The target is a Death-on-curing protein from unclassified Acidobacteriota, or possibly one domain of it.

Target sequence: MTSCRADPGEFLFYQTEDGRTRLQVRMEGETVWLSHRDMAELFQTTKQNVNLHIQNIFDEGELTPEANVKDYVTVQTEGSRQVERRVAHCNLDVIISVGYRVKSLRV

Starting nanobody, numbered sequentially along the chain: QVQLVESGGGLVQAEGSLRLSCLVSGDSISDNSIGWYRQAPGKQREFVARIDYLGGIKYADSVRGRFTISKDNSKKTLYLQMGSLQPEDTAVYYCRLISDGIYWGQGTQVTVSS

Predicted starting complex, target first:
């Protein structure tokens, strides 16, 4: 019944080396959490490519979604309205594995 | 709101066939990873077949040659044609979409009697 918090953890700004991209990094449970779109921005790739690697990570059994994915409520602007959405976030283990797989495709 | 609804399960005799459908609402399937997974009682959920965003198809070794995955992007529907069914194929079958999140359907029961 009792949990540490029902609300999201702390936020941190991370800025890429070129200074052009800022990510809001969620910290909770002794790990960091990024959405699929955050990882695409971080690794300078498409969300679709990130999702390909996430698919392979989970289907190959390297990591499991149950241990490594959580939904967080975010507020997004859709047209003229702000809408709350539950957005999947992946923890550091997934982030590192995606990063490794994306870097193996560099020119 | 993304929603996945499986249908087409049922009871079938060994060597029979079934076709499963998964209707996706609230998102597209054309540029996303989507696939079929199954869970037998007391076992972990296992991969069956998937289509990635590049159109690449993969099957688990246990179903290769017997099952065919396909999709219809305009109907937002994923299919699994299951042939030569065996009792070992008995499970709840789930579809999974990876887009802005990882989404699962509620599952459809497939029971193969000997």

Everything said here about structures and binding comes from computer prediction, not from measurement.

The first candidate changes the nanobody's Tyr53 to Ser and Arg96 to His, and it scores far below the starting design. In that design, Tyr53 of CDR2 lies against the target's Gln48, Asn49 and Leu52, while Arg96 of CDR3 forms a salt bridge with the target's Asp59. Serine is too small to cover the same surface, and histidine is shorter than arginine and mostly uncharged. Either loss could explain why no reliable complex emerges. The starting design remains the template, the best design so far on which each candidate is built.

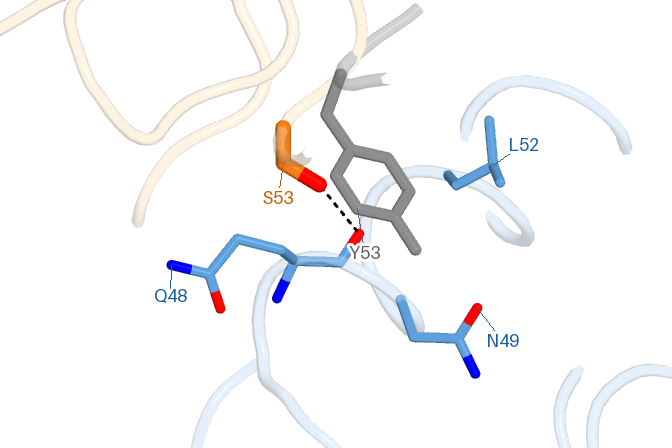
Tyr53 to Ser beside the target's Gln48, Asn49 and Leu52, with the old side chain in gray, the new one in orange and target residues in blue. In every panel, a dashed line is a polar contact in that particular model; some don't hold up in repeat predictions, and the text doesn't count them.

Mutating Ile102 to Pro gives a candidate predicted to bind far worse. This CDR3 isoleucine rests on the target's hydrophobic Phe58 and Val69, and with proline the nanobody finds no dependable placement. Proline has less reach and restricts the backbone, so it probably disturbs both the packing and the shape of the loop.

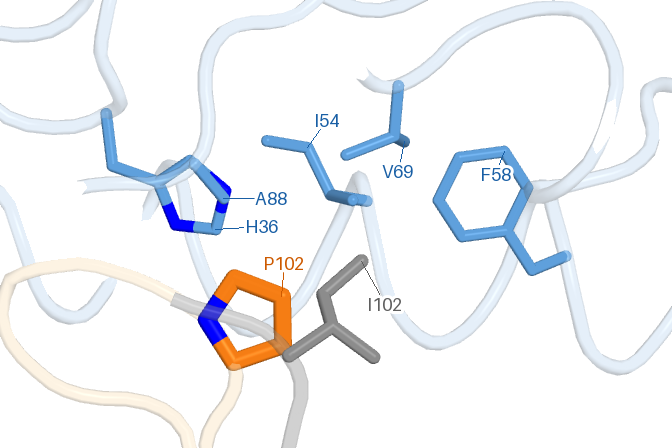
Ile102 to Pro, with the target's Ile54, Phe58 and Val69.

With Ser33 to Tyr in CDR1, the design scores far below the template. The small serine sits against the target's Gln55 and hydrogen-bonds to it. Tyrosine keeps a hydroxyl but carries it at the end of a bulky ring, which likely does not fit so close to the target. The binding mode becomes uncertain.

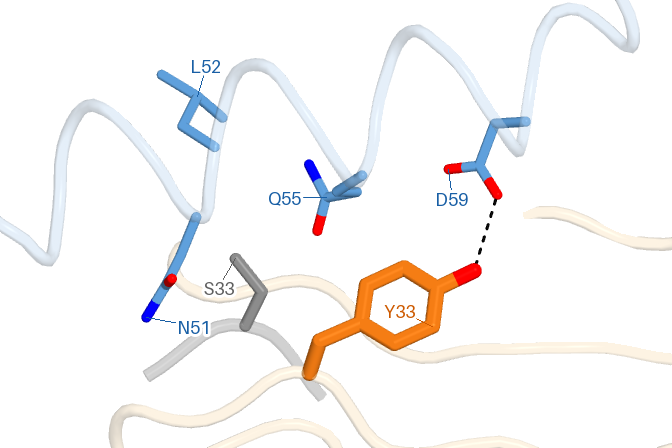
Ser33 to Tyr, near the target's Leu52 and Gln55.

Two CDR2 mutations, Arg50 to Tyr and Tyr53 to Thr, together make predicted binding much worse. In the template, Arg50 lies along the target's Gln55, hydrogen-bonds to Asn56 and pairs its charge with Asp59. A long, rigid tyrosine may fit this polar cluster poorly, and threonine gives up the ring that covers the target's Gln48, Asn49 and Leu52. There is no trustworthy pose to show which matters more.

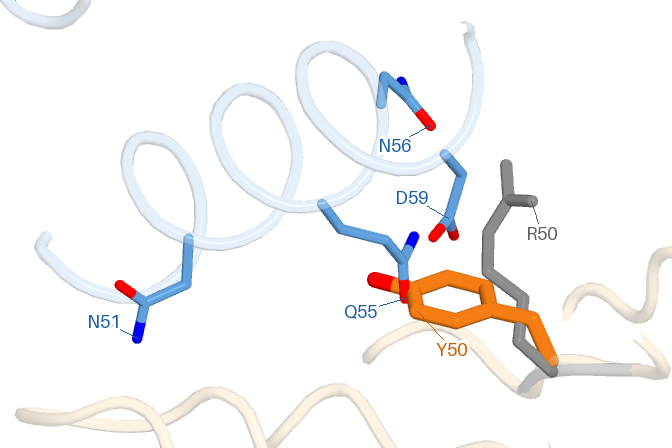
Arg50 to Tyr, overlaid on the template's pose, with the target's Gln55, Asn56 and Asp59.

A candidate combining Ile34 to Val in CDR1 with Ile102 to Leu in CDR3 scores above the template. Ile34 only grazes the target's Gln55, and valine has no consistent contact. Leu102 keeps the hold on the target's Phe58 and now meets Pro65, with Val69 becoming a less regular partner. Elsewhere, framework Phe47 settles against the target's Asp59, while Ser33 loses its packing on Gln55 and Tyr53 its packing on Asn49. Leucine's different branching may suit the hydrophobic patch, but the gain cannot be assigned to either mutation alone. Both pass into the new template.

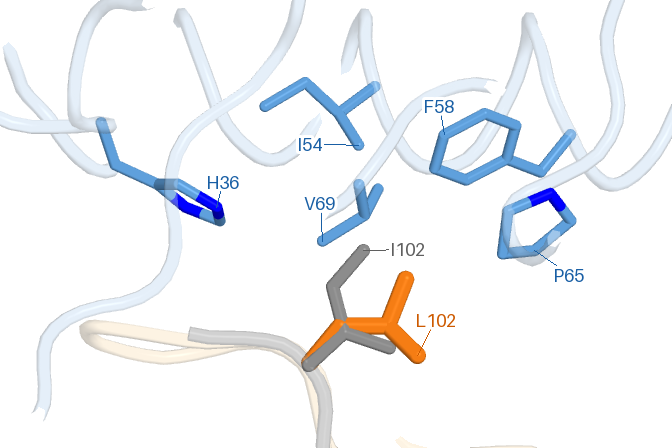
Ile102 to Leu, among the target's Phe58, Pro65 and Val69.

Changing Asp100 to Asn in CDR3 yields a design predicted to bind worse. The aspartate lies against the target's Lys47 and forms a salt bridge with it. Asparagine, similar in shape but neutral, keeps only a hydrogen bond to that lysine. The negative charge therefore seems useful in this template, and Asp100 stays.

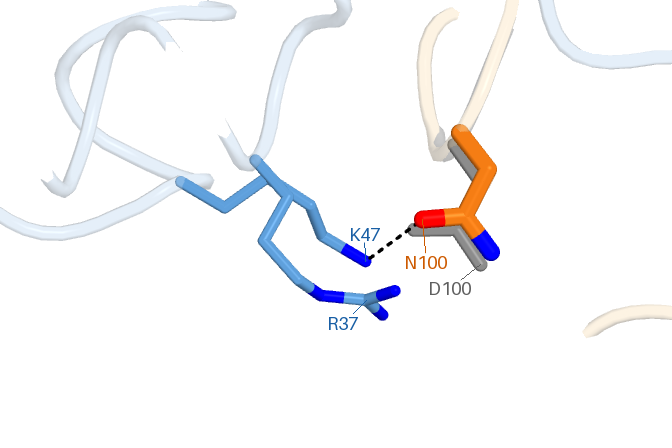
Asp100 to Asn, next to the target's Arg37 and Lys47.

Arg50 to His in CDR2 is predicted to bind far better. In the current template, the arginine hydrogen-bonds to the target's Gln55 and Asn56, packs against Gln55 and makes a salt bridge with Asp59. Histidine gives up the salt bridge but hydrogen-bonds to Asn56 and Asp59, resting against both Gln55 and Asp59. Around it, the backbones of the nanobody's Val34 and Ile51 gain hydrogen bonds to Gln55, and Ser33 trades its hydrogen bond to that residue for packing. A compact polar ring plausibly lets the nanobody seat more closely on this helix, while Arg96 still supplies a charge for Asp59. His50 joins the template.

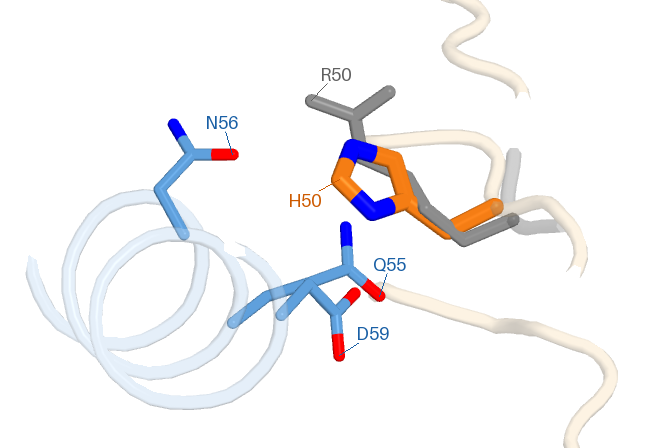
Arg50 to His, facing the target's Gln55, Asn56 and Asp59.

Replacing Leu102 with Asp drops the candidate far below the template. The leucine here nestles among the target's Phe58, Pro65 and Val69, whereas the aspartate version has no convincing docked structure. Burying a carboxylate against nonpolar groups strips away its water without offering a partner, which is the likely cost.

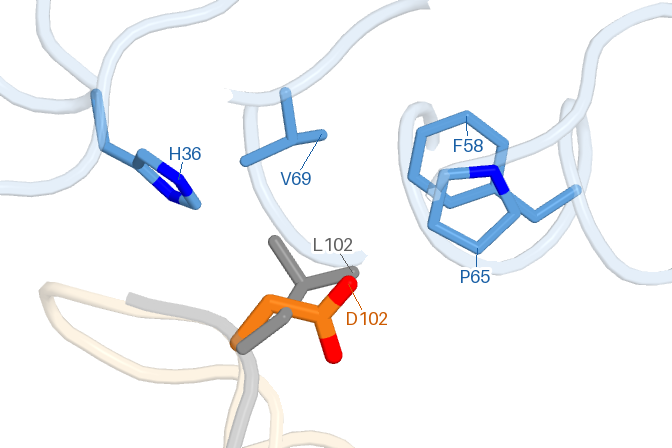
Leu102 to Asp, superimposed on the template's pose, with the target's Phe58, Pro65 and Val69.

The mutation Asp100 to Ile is predicted to bind much worse. In this template, the aspartate forms salt bridges with the target's Arg37 and Lys47 and also packs against the lysine. Isoleucine can neither pair with these charges nor hydrogen-bond through its side chain, and its branching may strain the loop. That could be why the complex becomes unreliable, a larger setback than asparagine caused.

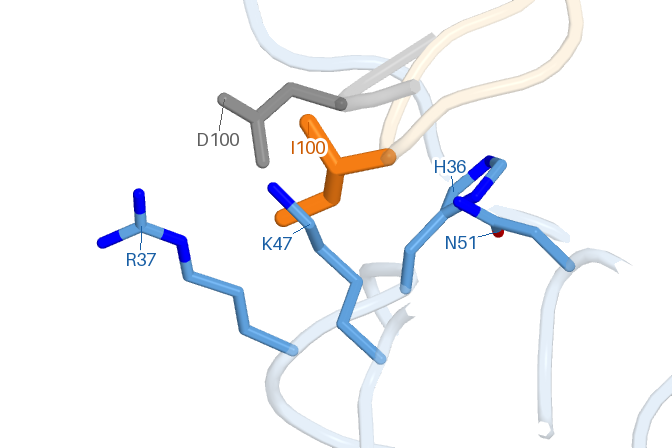
Asp100 to Ile, placed on the template's pose, near the target's Arg37 and Lys47.

When Gly101 of CDR3 is mutated to Arg, the candidate scores above the template. Glycine hardly reaches the target's His36 and Ala88. Arginine stretches across the strand residues Arg86, Val87 and Ala88 and forms a salt bridge with the target's Asp71, although this brings it near the like charge of Arg86. Its neighbors adjust too: Asp100 leaves the target's Arg37 and Lys47 and gains a backbone-to-backbone hydrogen bond with Ala88, while Leu102 loses touch with Val69. The new grip on the strands apparently outweighs those losses, and Arg101 is carried forward.

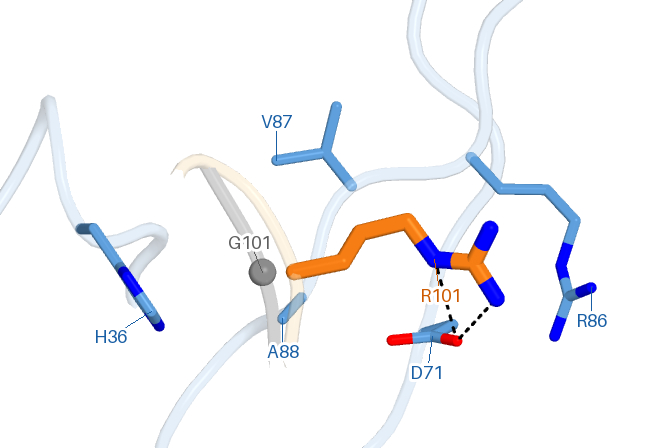
Gly101 to Arg, with the target's Asp71, Arg86, Val87 and Ala88.

Asp100 to Asn, tried again on this template, scores about the same as it. Both residues make the same main-chain hydrogen bond to the target's Ala88. With the salt bridges already gone, the charge seems to have little left to contribute, so the effect of a mutation can depend on its neighbors. The template keeps Asp100.

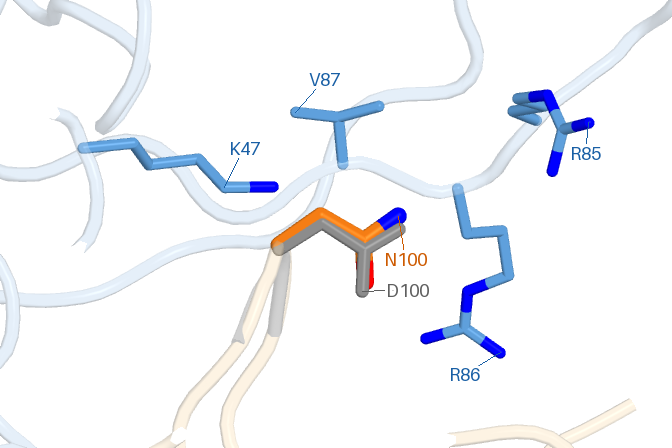
Asp100 to Asn, with the target's Lys47, Arg85, Arg86 and Val87.

Pairing Asp52 to Tyr with Leu54 to Val in CDR2 produces far worse predicted binding. Both original residues lean on the target's Leu52, and the candidate has no well-defined pose. Tyrosine may crowd that leucine, or the shorter valine may fall away from it, but the two effects cannot be separated.

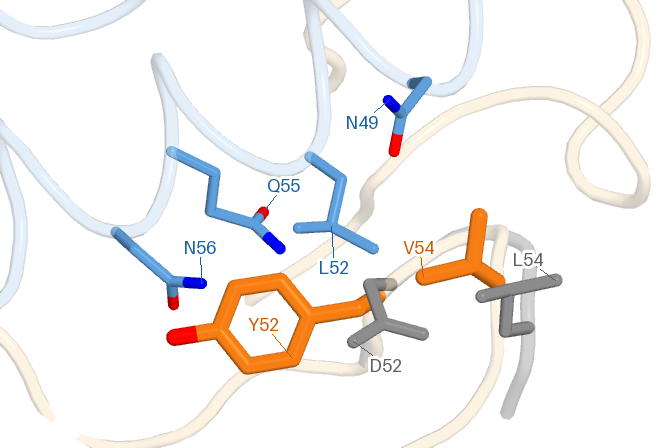
Asp52 to Tyr and Leu54 to Val, overlaid on the template's pose, around the target's Asn49, Leu52 and Asn56.

A candidate carrying Arg96 to Lys and Asp100 to Tyr falls far below the template. Lysine keeps the positive charge that pairs with the target's Asp59, but lacks arginine's broad hydrogen-bonding head. Tyrosine adds a large ring where the backbone approaches the target's Ala88. Either might unsettle CDR3, and the position of the nanobody is left in doubt.

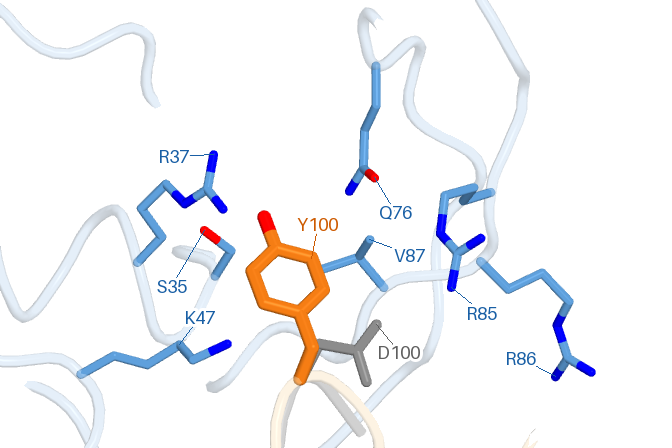
Asp100 to Tyr, set on the template's pose, with the target's Arg37, Lys47, Arg85 and Arg86.

Asp100 to Met together with Leu102 to Gln is predicted to bind far worse. The template uses these positions for the backbone bond to the target's Ala88 and for packing on Phe58 and Pro65, and the candidate gives no credible complex. A polar glutamine on that hydrophobic patch is a reasonable suspect, given the aspartate result at 102, though methionine may contribute as well.

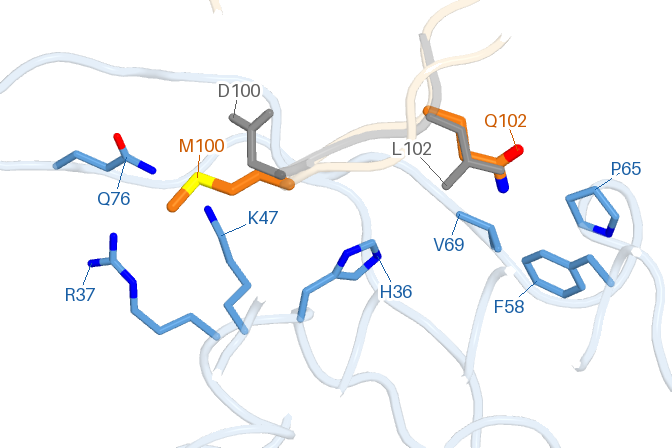
Asp100 to Met and Leu102 to Gln, superimposed on the template's pose, with the target's Lys47, Phe58 and Pro65.

Combining Ser33 to Tyr with Lys58 to Arg also scores far below the template. Ser33 fits against the target's Gln55, and Lys58 in CDR2 forms a salt bridge with the target's Glu60. Arginine could in principle keep that pairing. Since tyrosine at 33 was very costly alone on the starting design, it is the likelier reason the pose is lost, and arginine's own effect remains unknown.

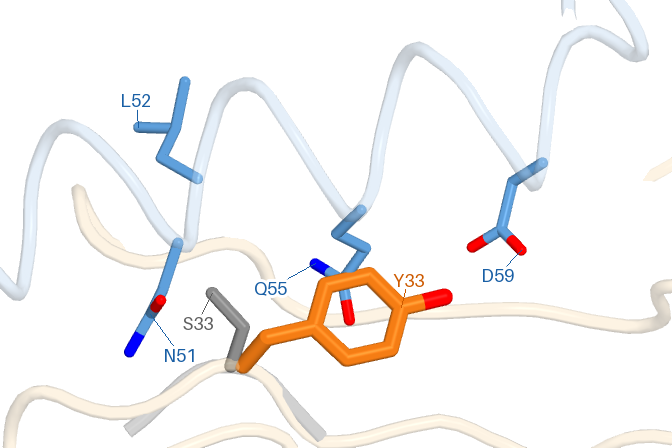
Ser33 to Tyr, placed on the template's pose, beside the target's Asn51, Leu52 and Gln55.

With Lys58 to Met and Asp100 to Thr, predicted binding is much worse. Methionine removes the charge that pairs with the target's Glu60. Threonine branches next to the backbone and could distort the stretch that bonds to the target's Ala88. No reliable structure results, so both explanations remain possible.

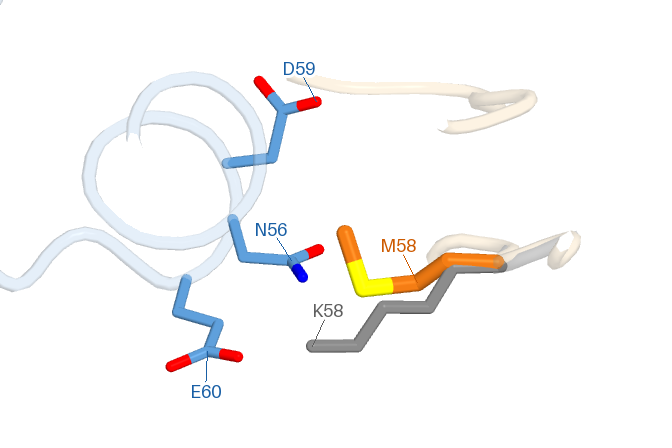
Lys58 to Met, overlaid on the template's pose, near the target's Asn56, Asp59 and Glu60.

The best design overall carries Ile34 to Val, Arg50 to His, Gly101 to Arg and Ile102 to Leu. It is predicted to bind far better than the starting nanobody, with a confidently modelled interface.

Final sequence: QVQLVESGGGLVQAEGSLRLSCLVSGDSISDNSVGWYRQAPGKQREFVAHIDYLGGIKYADSVRGRFTISKDNSKKTLYLQMGSLQPEDTAVYYCRLISDRLYWGQGTQVTVSS

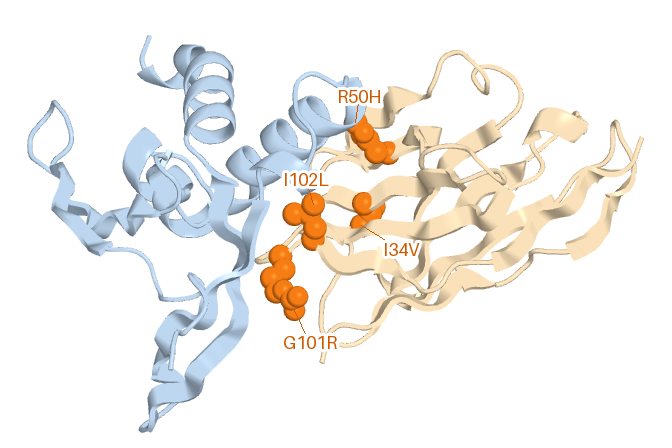
The final complex, with the target in pale blue, the nanobody in pale orange and side chains that differ from the start as orange spheres.

The predictions favor a binder that fits closely around the target's helical Gln55, Asn56 and Asp59. A compact, polar histidine at nanobody position 50 serves all three, and a small serine at 33 appears to leave room for Gln55 to reach the backbone at 34 and 51. Tyr37, Phe47 and the positive Arg96 surround the target's Asp59, while Lys58 pairs with its Glu60. The nanobody's Asp52, Tyr53 and Leu54 cover the target's Leu52, though these three, like Lys58 and Arg96, were changed only in pairs, so their individual needs are less certain.

In CDR3, Ile98 and the backbone of Ser99 hold the target's Asn51. The predictions favor a long, positive arginine at 101 that reaches the target's Asp71, and a branched hydrophobic residue at 102 against its Phe58 and Pro65. Position 100 suits aspartate, or equally asparagine once Arg101 is present. They argue against a bulky ring at 33, proline or a negative charge at 102, and isoleucine at 100. Stripping the ring from 53 or the charge from 58 or 96 also calls for caution.